# Side-chain replacements between a helical minibinder and a DUF6292 family protein

## The target surface and the starting contacts

The surface covered here is a patch of β-strands with loops at its edge, on a DUF6292 family protein from Streptomycetaceae. The strands offer aromatic and aliphatic side chains interrupted by acidic ones, and the loops offer exposed backbone. The binder is a 90-residue helical minibinder. Structures and binding outcomes alike are computed: the labels rest on interface scores from predicted structures, not on measurements.

Target sequence: MERLPHEPYINAVISAITAAGHSVGPDTFTQYATHDGEVTLLEAFLDLGGDPHGATSGPGRAGLVWCQTTGWLRGAYYGRGQLGSLDDVFAGHCVLPTPASVAASVREPGGRPRTAAEDTAPAQGPLPTEITAALDQGDMTEDLAARLAAYWPQPH

Starting binder sequence: MNRREKLKAALIEKLGISEEKAEELLDKYGEDMSDLFDKLVAEGKSKKEIKREMYKQANNIGFKNYGMKERFEEVIPVLIVLIKFLLKNQ

Predicted complex (target, then binder):
């Protein structure tokens, strides 16, 4: 069964957000963009406040964006894939913060960058095939690959 | 060739789009992305920091101005090619 390189991490983040009592809406996605190996973008969008019937978490509906280059960004979410200006969730450059750190960031209205994030520790051992393929194609560093691998089950 | 012509050639080569489409996309984004790159270089940012800020701007452009399908299939690939070209030719 094929999974996207970052999908286990993003699912762990969604689980942490849900466990903290927040909803994640149906506009949420995890995607892998490629153009014949020339363009590689690992990305995710989390629809926060996620009632499709228009309910929002106060003080408004937000979205979280992750990609392998920027880490987590936050913006006001207007529905239909439209976001306002995106700002860093974490003050330091932290591309793969722990799911708990991301979930903690959801609680703060106004979205000021947090000064503390706990990084995901890198996995030891061989990388999953899906991660190796993405690493070979573009913008994933070996360090990020090892950290993403921590969310994968043991290789088979 | 000047930078614009090199950017156009990169778009055509990497994405397989027409010269006319490449010109259109450069008219929309080429100067702004080049100006951001030049500003970050002038500020003394590292390649890693420049890449991060330019991808952040690409995400702002895409999510702010386009529907999901057009952003993902047409806009983001162009912006990434532009970013990669600028970083390679620093």
């Amino acid at each position: 069964m094929e999974r996207l390189p970052h999908e286990p991490y993003i699912n762990a983040v969604i689980s942490a957000i849900t466990a903290a009592g927040h909803s994640v809406g149906p506009d949420t996605f995890t995607q892998y963009a490629t153009h014949d190996g020339e363009v590689t973008l690992l990305e995710a969008f989390l629809d926060l406040g996620g009632d499709p019937h228009g309910a929002t978490s106060g003080p408004g509906r937000a979205g979280l964006v992750w990609c392998q280059t920027t880490g987590w960004l936050r913006g006001a979410y207007y529905g239909r894939g439209q976001l306002g200006s995106l700002d860093d969730v974490f003050a330091g450059h932290c591309v793969l913060p722990t799911p708990a750190s991301v979930a903690a960031s959801v609680r703060e209205p106004g979205g000021r960058p947090r000064t503390a994030a706990e990084d995901t520790a890198p996995a030891q051992g061989p990388l999953p095939t899906e991660i190796t393929a993405a690493l070979d194609q573009g913008d994933m560093t070996e360090d990020l690959a090892a950290r993403l691998a921590a969310y994968w089950p043991q290789p088979h | 060739m000047n930078r614009r012509e090199k950017l156009k050639a990169a778009l055509i080569e990497k994405l397989g789009i027409s010269e006319e489409k490449a010109e259109e996309l450069l008219d929309k984004y080429g100067e702004d992305m080049s100006d951001l790159f030049d500003k970050l270089v002038a500020e003394g940012k590292s390649k890693k920091e420049i890449k991060r800020e330019m991808y952040k701007q690409a995400n702002n452009i895409g999510f702010k101005n386009y529907g999901m399908k057009e952003r993902f299939e047409e806009v983001i690939p162009v912006l990434i090619v532009l970013i990669k070209f600028l970083l390679k030719n620093q």

In the starting model, helix 3 of the binder does much of the work. F63 packs on the target's F29, V65 and L83 and pairs backbone to backbone with L83. N60 reaches the backbone of L86, while R52 and K56 form salt bridges with D88. Helix 4 lies along the strands, with F72 on Q31, Y32 and A33 and R71 paired with E43. Helix 1 adds K14, which forms a salt bridge with E38. This design is the first baseline.

## Helix 3 beside the L83–L86 loop

The first mutant is N60R/F63T, two replacements on helix 3. In the baseline, N60 packs on the target's L86 and hydrogen-bonds to its backbone, and F63 fills the space between F29, V65 and L83. Predicted affinity is much lower, and the baseline stands. The model settles on no reliable arrangement, so the new contacts cannot be read. Threonine is probably too small to replace the ring.

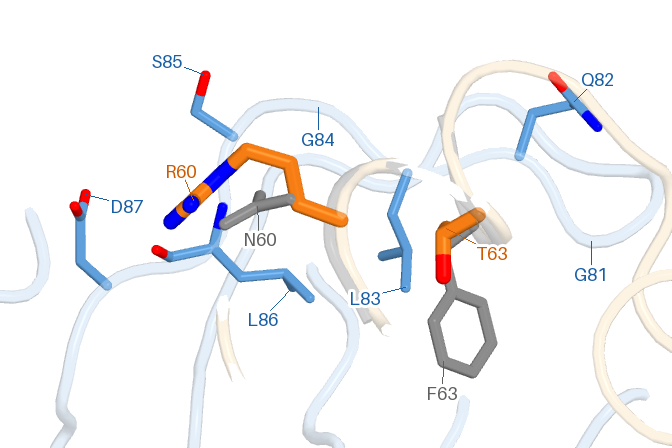
Close-up of N60R/F63T laid onto the earlier design's pose, with the old side chains gray, the new ones orange and target residues such as L83 and L86 blue. Dashes in these pictures mark polar contacts in a single prediction; only those that persist from model to model count as bonds in the text.

The next mutant, K14R/F63S/K64Y/V81M, spans three helices. K14 pairs with the target's E38 and F63 holds its aromatic site, whereas K64 only grazes Q82 and L83, and V81 only grazes V39. The calculation strongly disfavors this set, which is dropped. Again no dependable pose emerges. Serine, like threonine, removes the ring at 63, a likely contributor, though four changes arrive together.

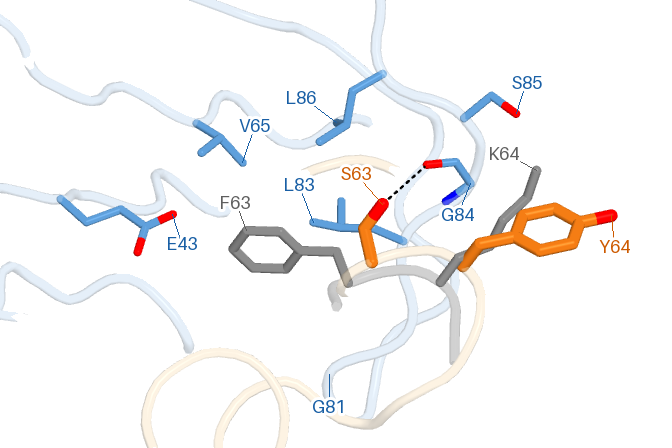
Close-up of F63S and K64Y, with target residues including V65, L83 and L86.

N59L/M68R changes one residue on helix 3 and one on helix 4. N59 lies loosely near the target's C67, T70, L73 and L86; M68 packs on F29, F45 and G81. Computed binding goes up, and both replacements carry forward into a new baseline. L59 now packs on C67, while R68 keeps F29 and hydrogen-bonds to Q31. F63 also gains contact with E43 and F45. A nonpolar residue beside C67 and a polar one beside Q31 plausibly suit their neighbors, but the two effects are not separated.

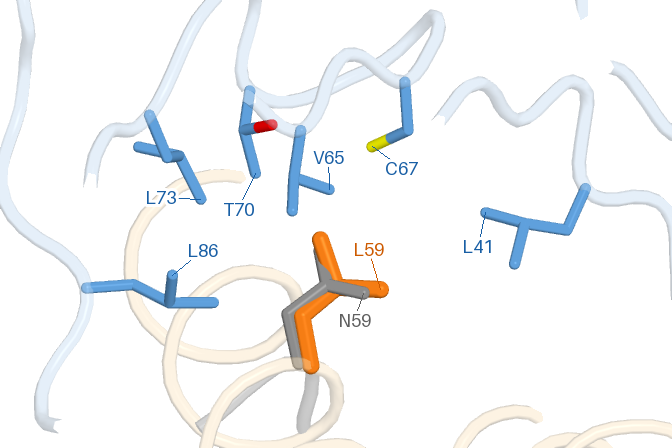
Close-up of N59L, with target residues including C67, T70 and L73.

## The strand face and its edges

K14R/L15Y/F63Y/F72L touches helices 1, 3 and 4. K14 pairs with the target's E38, L15 packs on H35, F63 sits among F29, E43, F45, V65 and L83, and F72 covers Q31, Y32 and A33. By the score, the mutant is level with the baseline, which is kept. R14 shifts to H35 and D36, Y15 stays on H35, and L72 retains only Q31. Y63 keeps the packing of F63 and adds a hydrogen bond to E43, so the site appears to accept a ring with a hydroxyl.

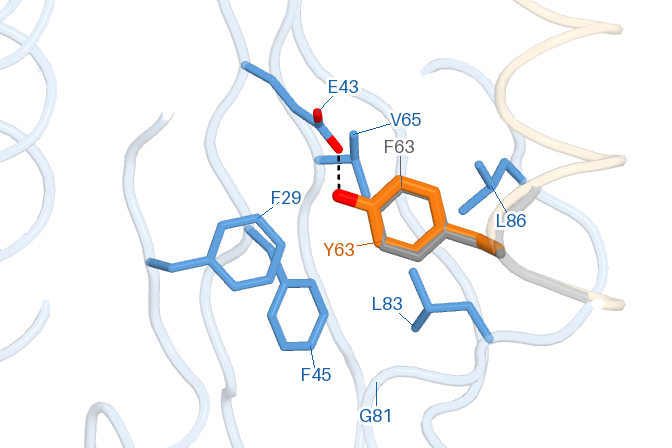
Close-up of F63Y, with target residues including F29, E43, V65 and L83.

Y55F/K64I stays on helix 3. Y55 packs on the target's L41 and T69, and K64 rests on G84 and S85 with a hydrogen bond to S85. Predicted affinity is essentially unchanged, and neither replacement is adopted. F55 makes the same contacts as Y55; I64 keeps G84 but gives up S85. The hydroxyl of Y55 makes no listed hydrogen bond to the target, which may be why its loss costs little.

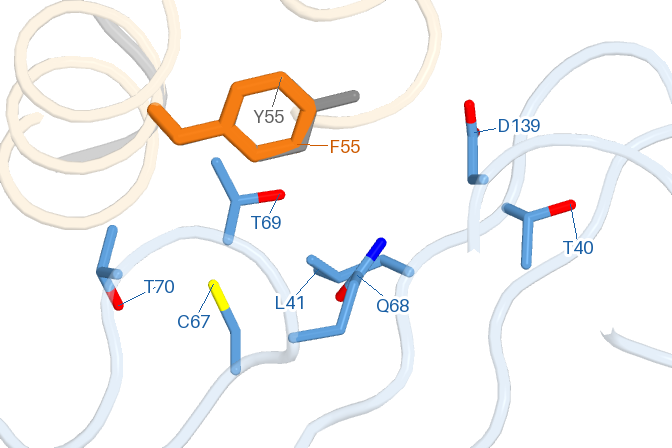
Close-up of Y55F, with target residues including L41, T69 and T70.

K14R/K56P pairs a change on helix 1 with one inside helix 3. K14 forms its salt bridge with the target's E38; K56 packs on L73 and forms another with D88. The mutant is far inferior by the score, so the baseline remains. The binder adopts a different pose, in which R14 has no lasting contact and P56 meets only T69. Proline fits poorly inside a helix and carries no charge for D88, which probably hurts.

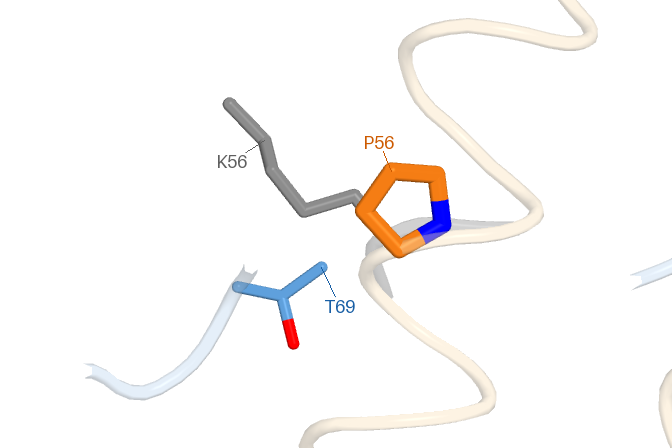
Close-up of K56P, with the old binder laid onto the new pose and the target's T69 drawn.

L15S/K51L/Y66V/R68D spreads across helix 1, helix 3, the loop before helix 4, and helix 4 itself. L15 packs on the target's H35, K51 packs on T69 and pairs with D139, Y66 only brushes Q82, and R68 holds F29 and Q31. Computed binding goes down sharply, and all four are discarded. V66 gains F45, G81 and L83, and S15 hydrogen-bonds to H35, yet D68 holds nothing steadily and L51 loses D139. The lost charge pairing and the lost contacts of R68 may outweigh the gains.

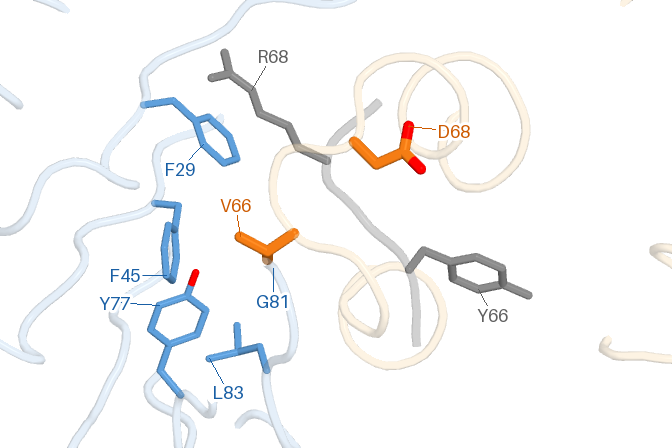
Close-up of Y66V and R68D, with the old binder laid onto the new pose and target residues including F29, F45 and G81.

F72I/K84R is confined to helix 4. F72 packs on the target's Q31, Y32 and A33, while K84 reaches the backbone of E38 and pairs with D139. The calculation finds no real difference, and the baseline is retained. I72 still covers Q31 and A33, and R84 keeps the salt bridge with D139. Both replacements preserve the basic character of their sites, one nonpolar and one positive, which fits the small effect.

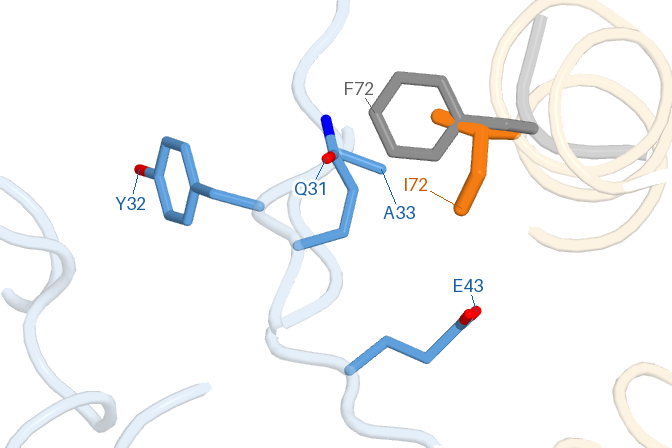
Close-up of F72I, with the target's Q31, Y32, A33 and E43.

F63Y/R68M returns to two sites already varied. F63 packs among the target's F29, E43, F45, V65 and L83; R68 packs on F29 and hydrogen-bonds to Q31. The score is about even, and the baseline does not move. Y63 keeps all the packing and gains a hydrogen bond to E43, while M68 keeps F29 and loses Q31. One polar contact is gained and another lost, which may leave little net change.

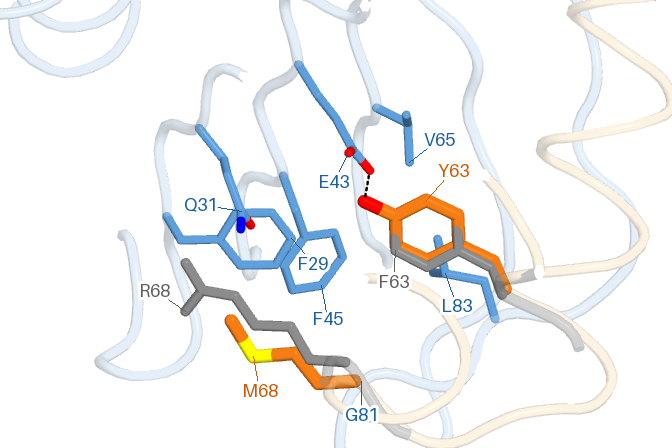
Close-up of F63Y and R68M, with target residues including F29, Q31, E43 and L83.

## Helices 3 and 4 across the sheet and loop

Y29D/Y55M/N60Q/F63Y combines one change on helix 2 with three on helix 3. Y29 has no steady contact with the target. Y55 packs on L41 and T69, N60 holds the backbone of L86, and F63 fills its aromatic site. This mutant is favored by the calculation, and all four replacements enter the baseline. Q60 now reaches the backbone of both G84 and L86, Y63 hydrogen-bonds to E43, and M55 packs on T69 and T70; D29 still touches nothing. The longer amide side chain at 60 is a plausible help, but no single change can be credited.

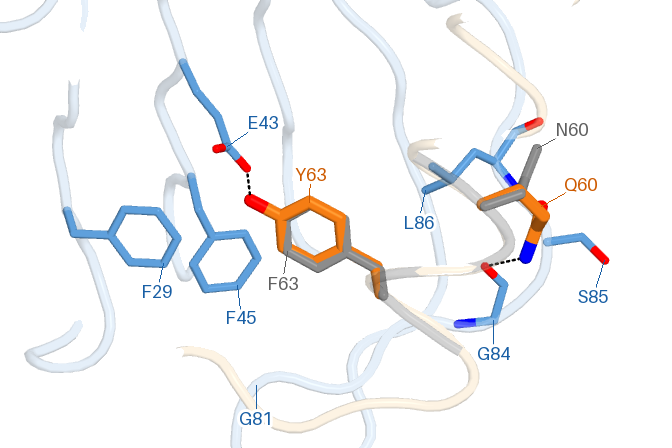
Close-up of N60Q and F63Y, with target residues including E43, G84, S85 and L86.

K64S/Y66Q alters the end of helix 3 and the loop that follows. Both old residues sit at the margin: K64 skims the target's Q82 and L83, and Y66 skims Q82. Predicted affinity is lower, and the baseline is unchanged. S64 and Q66 remain marginal too. Elsewhere, R68 loses Q31 and F72 gives up Y32 and A33 while touching E43. The direct contacts do not explain the drop; an indirect shift of helix 4 is possible.

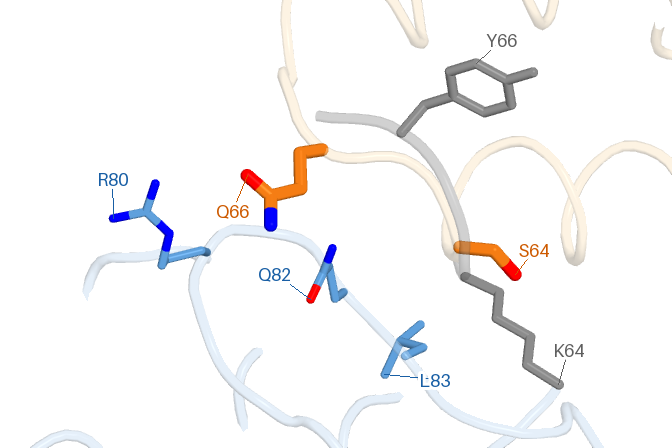
Close-up of K64S and Y66Q, with the target's R80, Q82 and L83.

R52H/Y63F/F72H/I80Y changes two residues on each of helices 3 and 4. R52 touches the target's T70, D88 and H93, Y63 packs in its aromatic site and bonds to E43, F72 covers Q31, Y32 and A33, and I80 packs on V39. The set is inferior by the score and goes no further. H52 keeps T70 and D88 but loses H93, and F63 loses its bond to E43. H72 and Y80 gain hydrogen bonds, to Q31 and E43 and to D139. Contact number alone therefore does not account for the result, and the four effects cannot be separated.

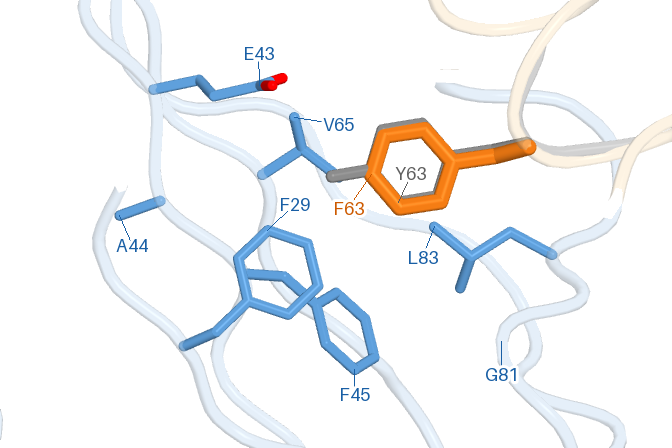
Close-up of Y63F, with target residues including F29, E43, F45 and L83.

L15A/Y66I/F72G/I76L touches helix 1, the loop and helix 4. L15 lies lightly against the target's H35 and V39, Y66 against Q82 and I76 against L41, while F72 packs firmly on Q31, Y32 and A33. Computed binding goes down, and the baseline holds. I66 and L76 pack more closely than their predecessors, but G72 has no lasting contact and R68 loses both F29 and Q31. Glycine has no side chain to cover the strand, a likely part of the cost.

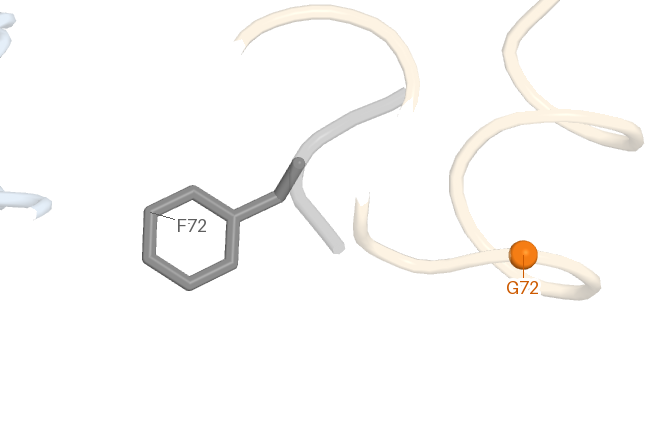
Close-up of F72G, with the old binder laid onto the new pose; no target residue is close enough to be drawn.

K56L/Y63N sits wholly on helix 3. K56 packs on the target's L73 and pairs with D88; Y63 packs on F29, E43, F45, V65 and L83. The calculation disfavors the mutant by a wide margin, and it is set aside. L56 keeps L73 but cannot pair with D88, and N63 retains only L83. Losing a positive charge and an aromatic ring together is a reasonable explanation, with the shares unknown.

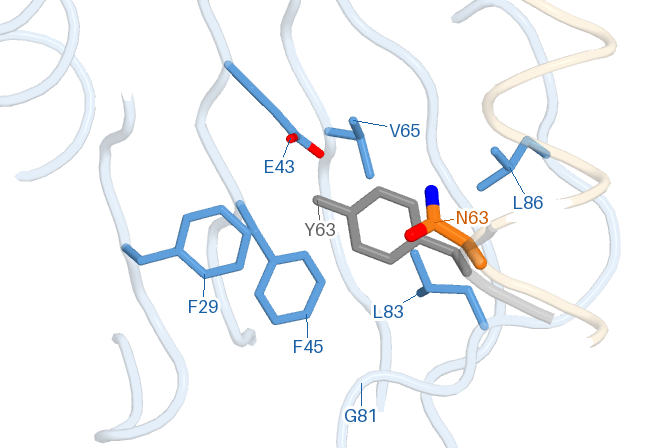
Close-up of Y63N, with target residues including F29, E43, F45 and V65.

## The T69–T70 edge and the aromatic site

M55E/I76Y pairs helix 3 with helix 4. M55 packs on the target's T69 and T70, and I76 lies lightly near L41. Predicted affinity falls, so neither replacement is kept. E55 packs on T69 and hydrogen-bonds to it but loses T70, and Y76 packs on L41. These contacts look no poorer overall, so they leave the drop largely unexplained.

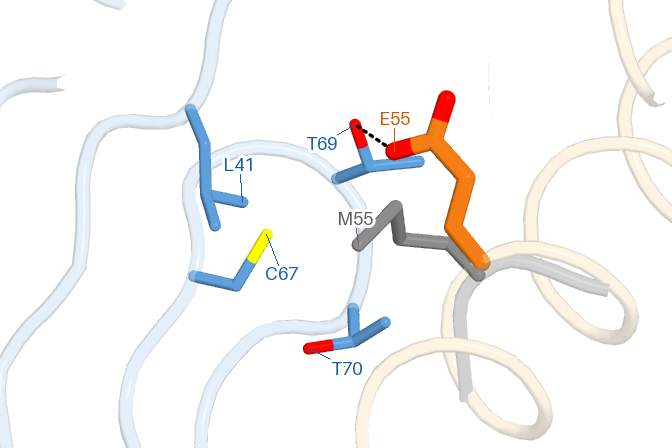
Close-up of M55E, with the target's L41, C67, T69 and T70.

K56R/Y63L again changes two helix 3 residues. K56 contacts the target's L73 and D88, and Y63 occupies the aromatic site with its bond to E43. The mutant scores below the baseline, which stays in place. R56 packs on L73 and L86 and reaches the backbone of L86, but its salt bridge with D88 is gone. L63 keeps V65 and L83 and loses F29, E43 and F45. Leucine is nonpolar but has no ring, so greasiness alone may not satisfy this site.

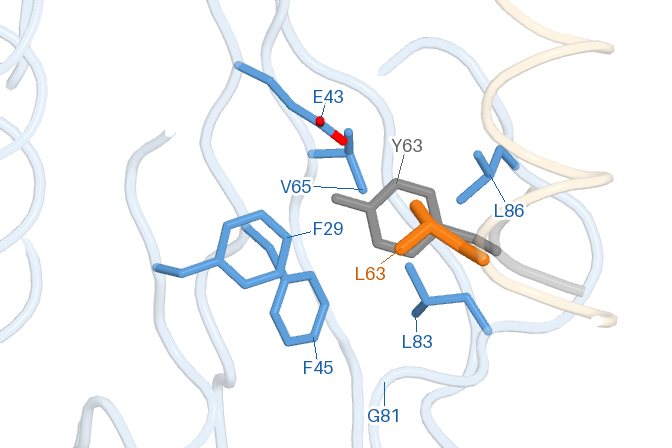
Close-up of Y63L, with target residues including F29, E43, F45 and V65.

Q60Y/Y63K/I76L/K84R spans helices 3 and 4. Q60 bonds to the backbone of the target's G84 and L86, Y63 fills the aromatic site, I76 barely meets L41, and K84 pairs with E38 and bonds to the backbone of G37 and E38. Predicted affinity is much lower, and none of the four is retained. Y60 still packs on the loop but loses its hydrogen bonds, K63 keeps only F45 and L83, L76 remains marginal, and R84 loses the salt bridge. Lysine brings charge where a ring had packed, a probable contributor.

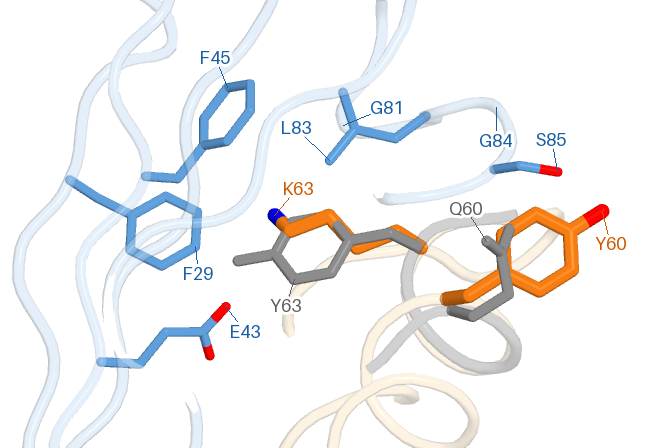
Close-up of Q60Y and Y63K, with target residues including F29, E43, L83 and G84.

## The final design

The overall best is the starting design with Y29D, Y55M, N59L, N60Q, F63Y and M68R. Its predicted affinity is higher than that of the start, and its modelled interface is confident. Whether it binds in reality is unknown.

Final binder sequence: MNRREKLKAALIEKLGISEEKAEELLDKDGEDMSDLFDKLVAEGKSKKEIKREMMKQALQIGYKNYGRKERFEEVIPVLIVLIKFLLKNQ

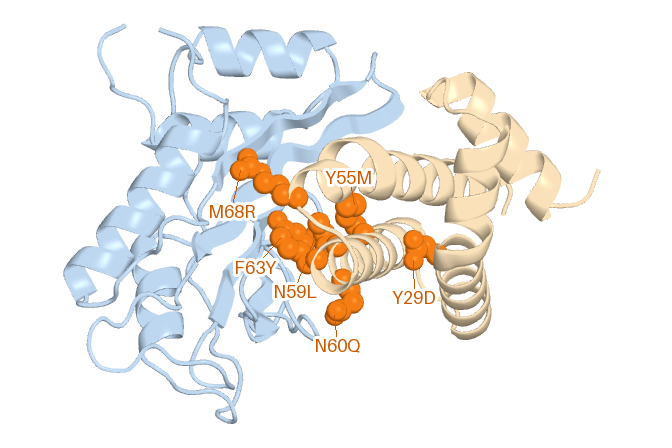
The whole final complex, with the target pale blue, the binder pale orange and the side chains that differ from the start shown as orange spheres.

## What this target wants from a binder

The predictions favor an aromatic side chain at binder position 63, facing the target's F29, E43, F45, V65 and L83. Phenylalanine and tyrosine both appear in baselines, whereas every mutant with threonine, serine, asparagine, leucine or lysine there scores lower. All of those mutants carry other changes, so the pattern is strong but not isolated.

Next to it, position 60 appears to suit a side-chain amide that can reach the loop backbone at L86, and glutamine also reaches G84. Arginine and tyrosine appear there only in much weaker mutants, each alongside a poor change at 63. Lysine at 56 is worth keeping for L73 and D88: proline, leucine and arginine all lose the salt bridge and all coincide with lower scores. Leucine at 59 beside C67 belongs to a favored pair.

On helix 4, position 72 seems to need a nonpolar side chain over Q31 and A33. Leucine and isoleucine are tolerated; histidine and glycine occur in weaker sets. Position 68 accepts arginine or methionine, while aspartate coincides with a large loss. At 55, tyrosine, phenylalanine and methionine all serve against T69, and glutamate looks less suitable.

The main things to avoid are small or charged residues in the aromatic site, proline within helix 3, and loss of the positive charge facing D88. Extra contacts at the margins, such as those gained at 66 and 76, do not rescue a mutant in these predictions.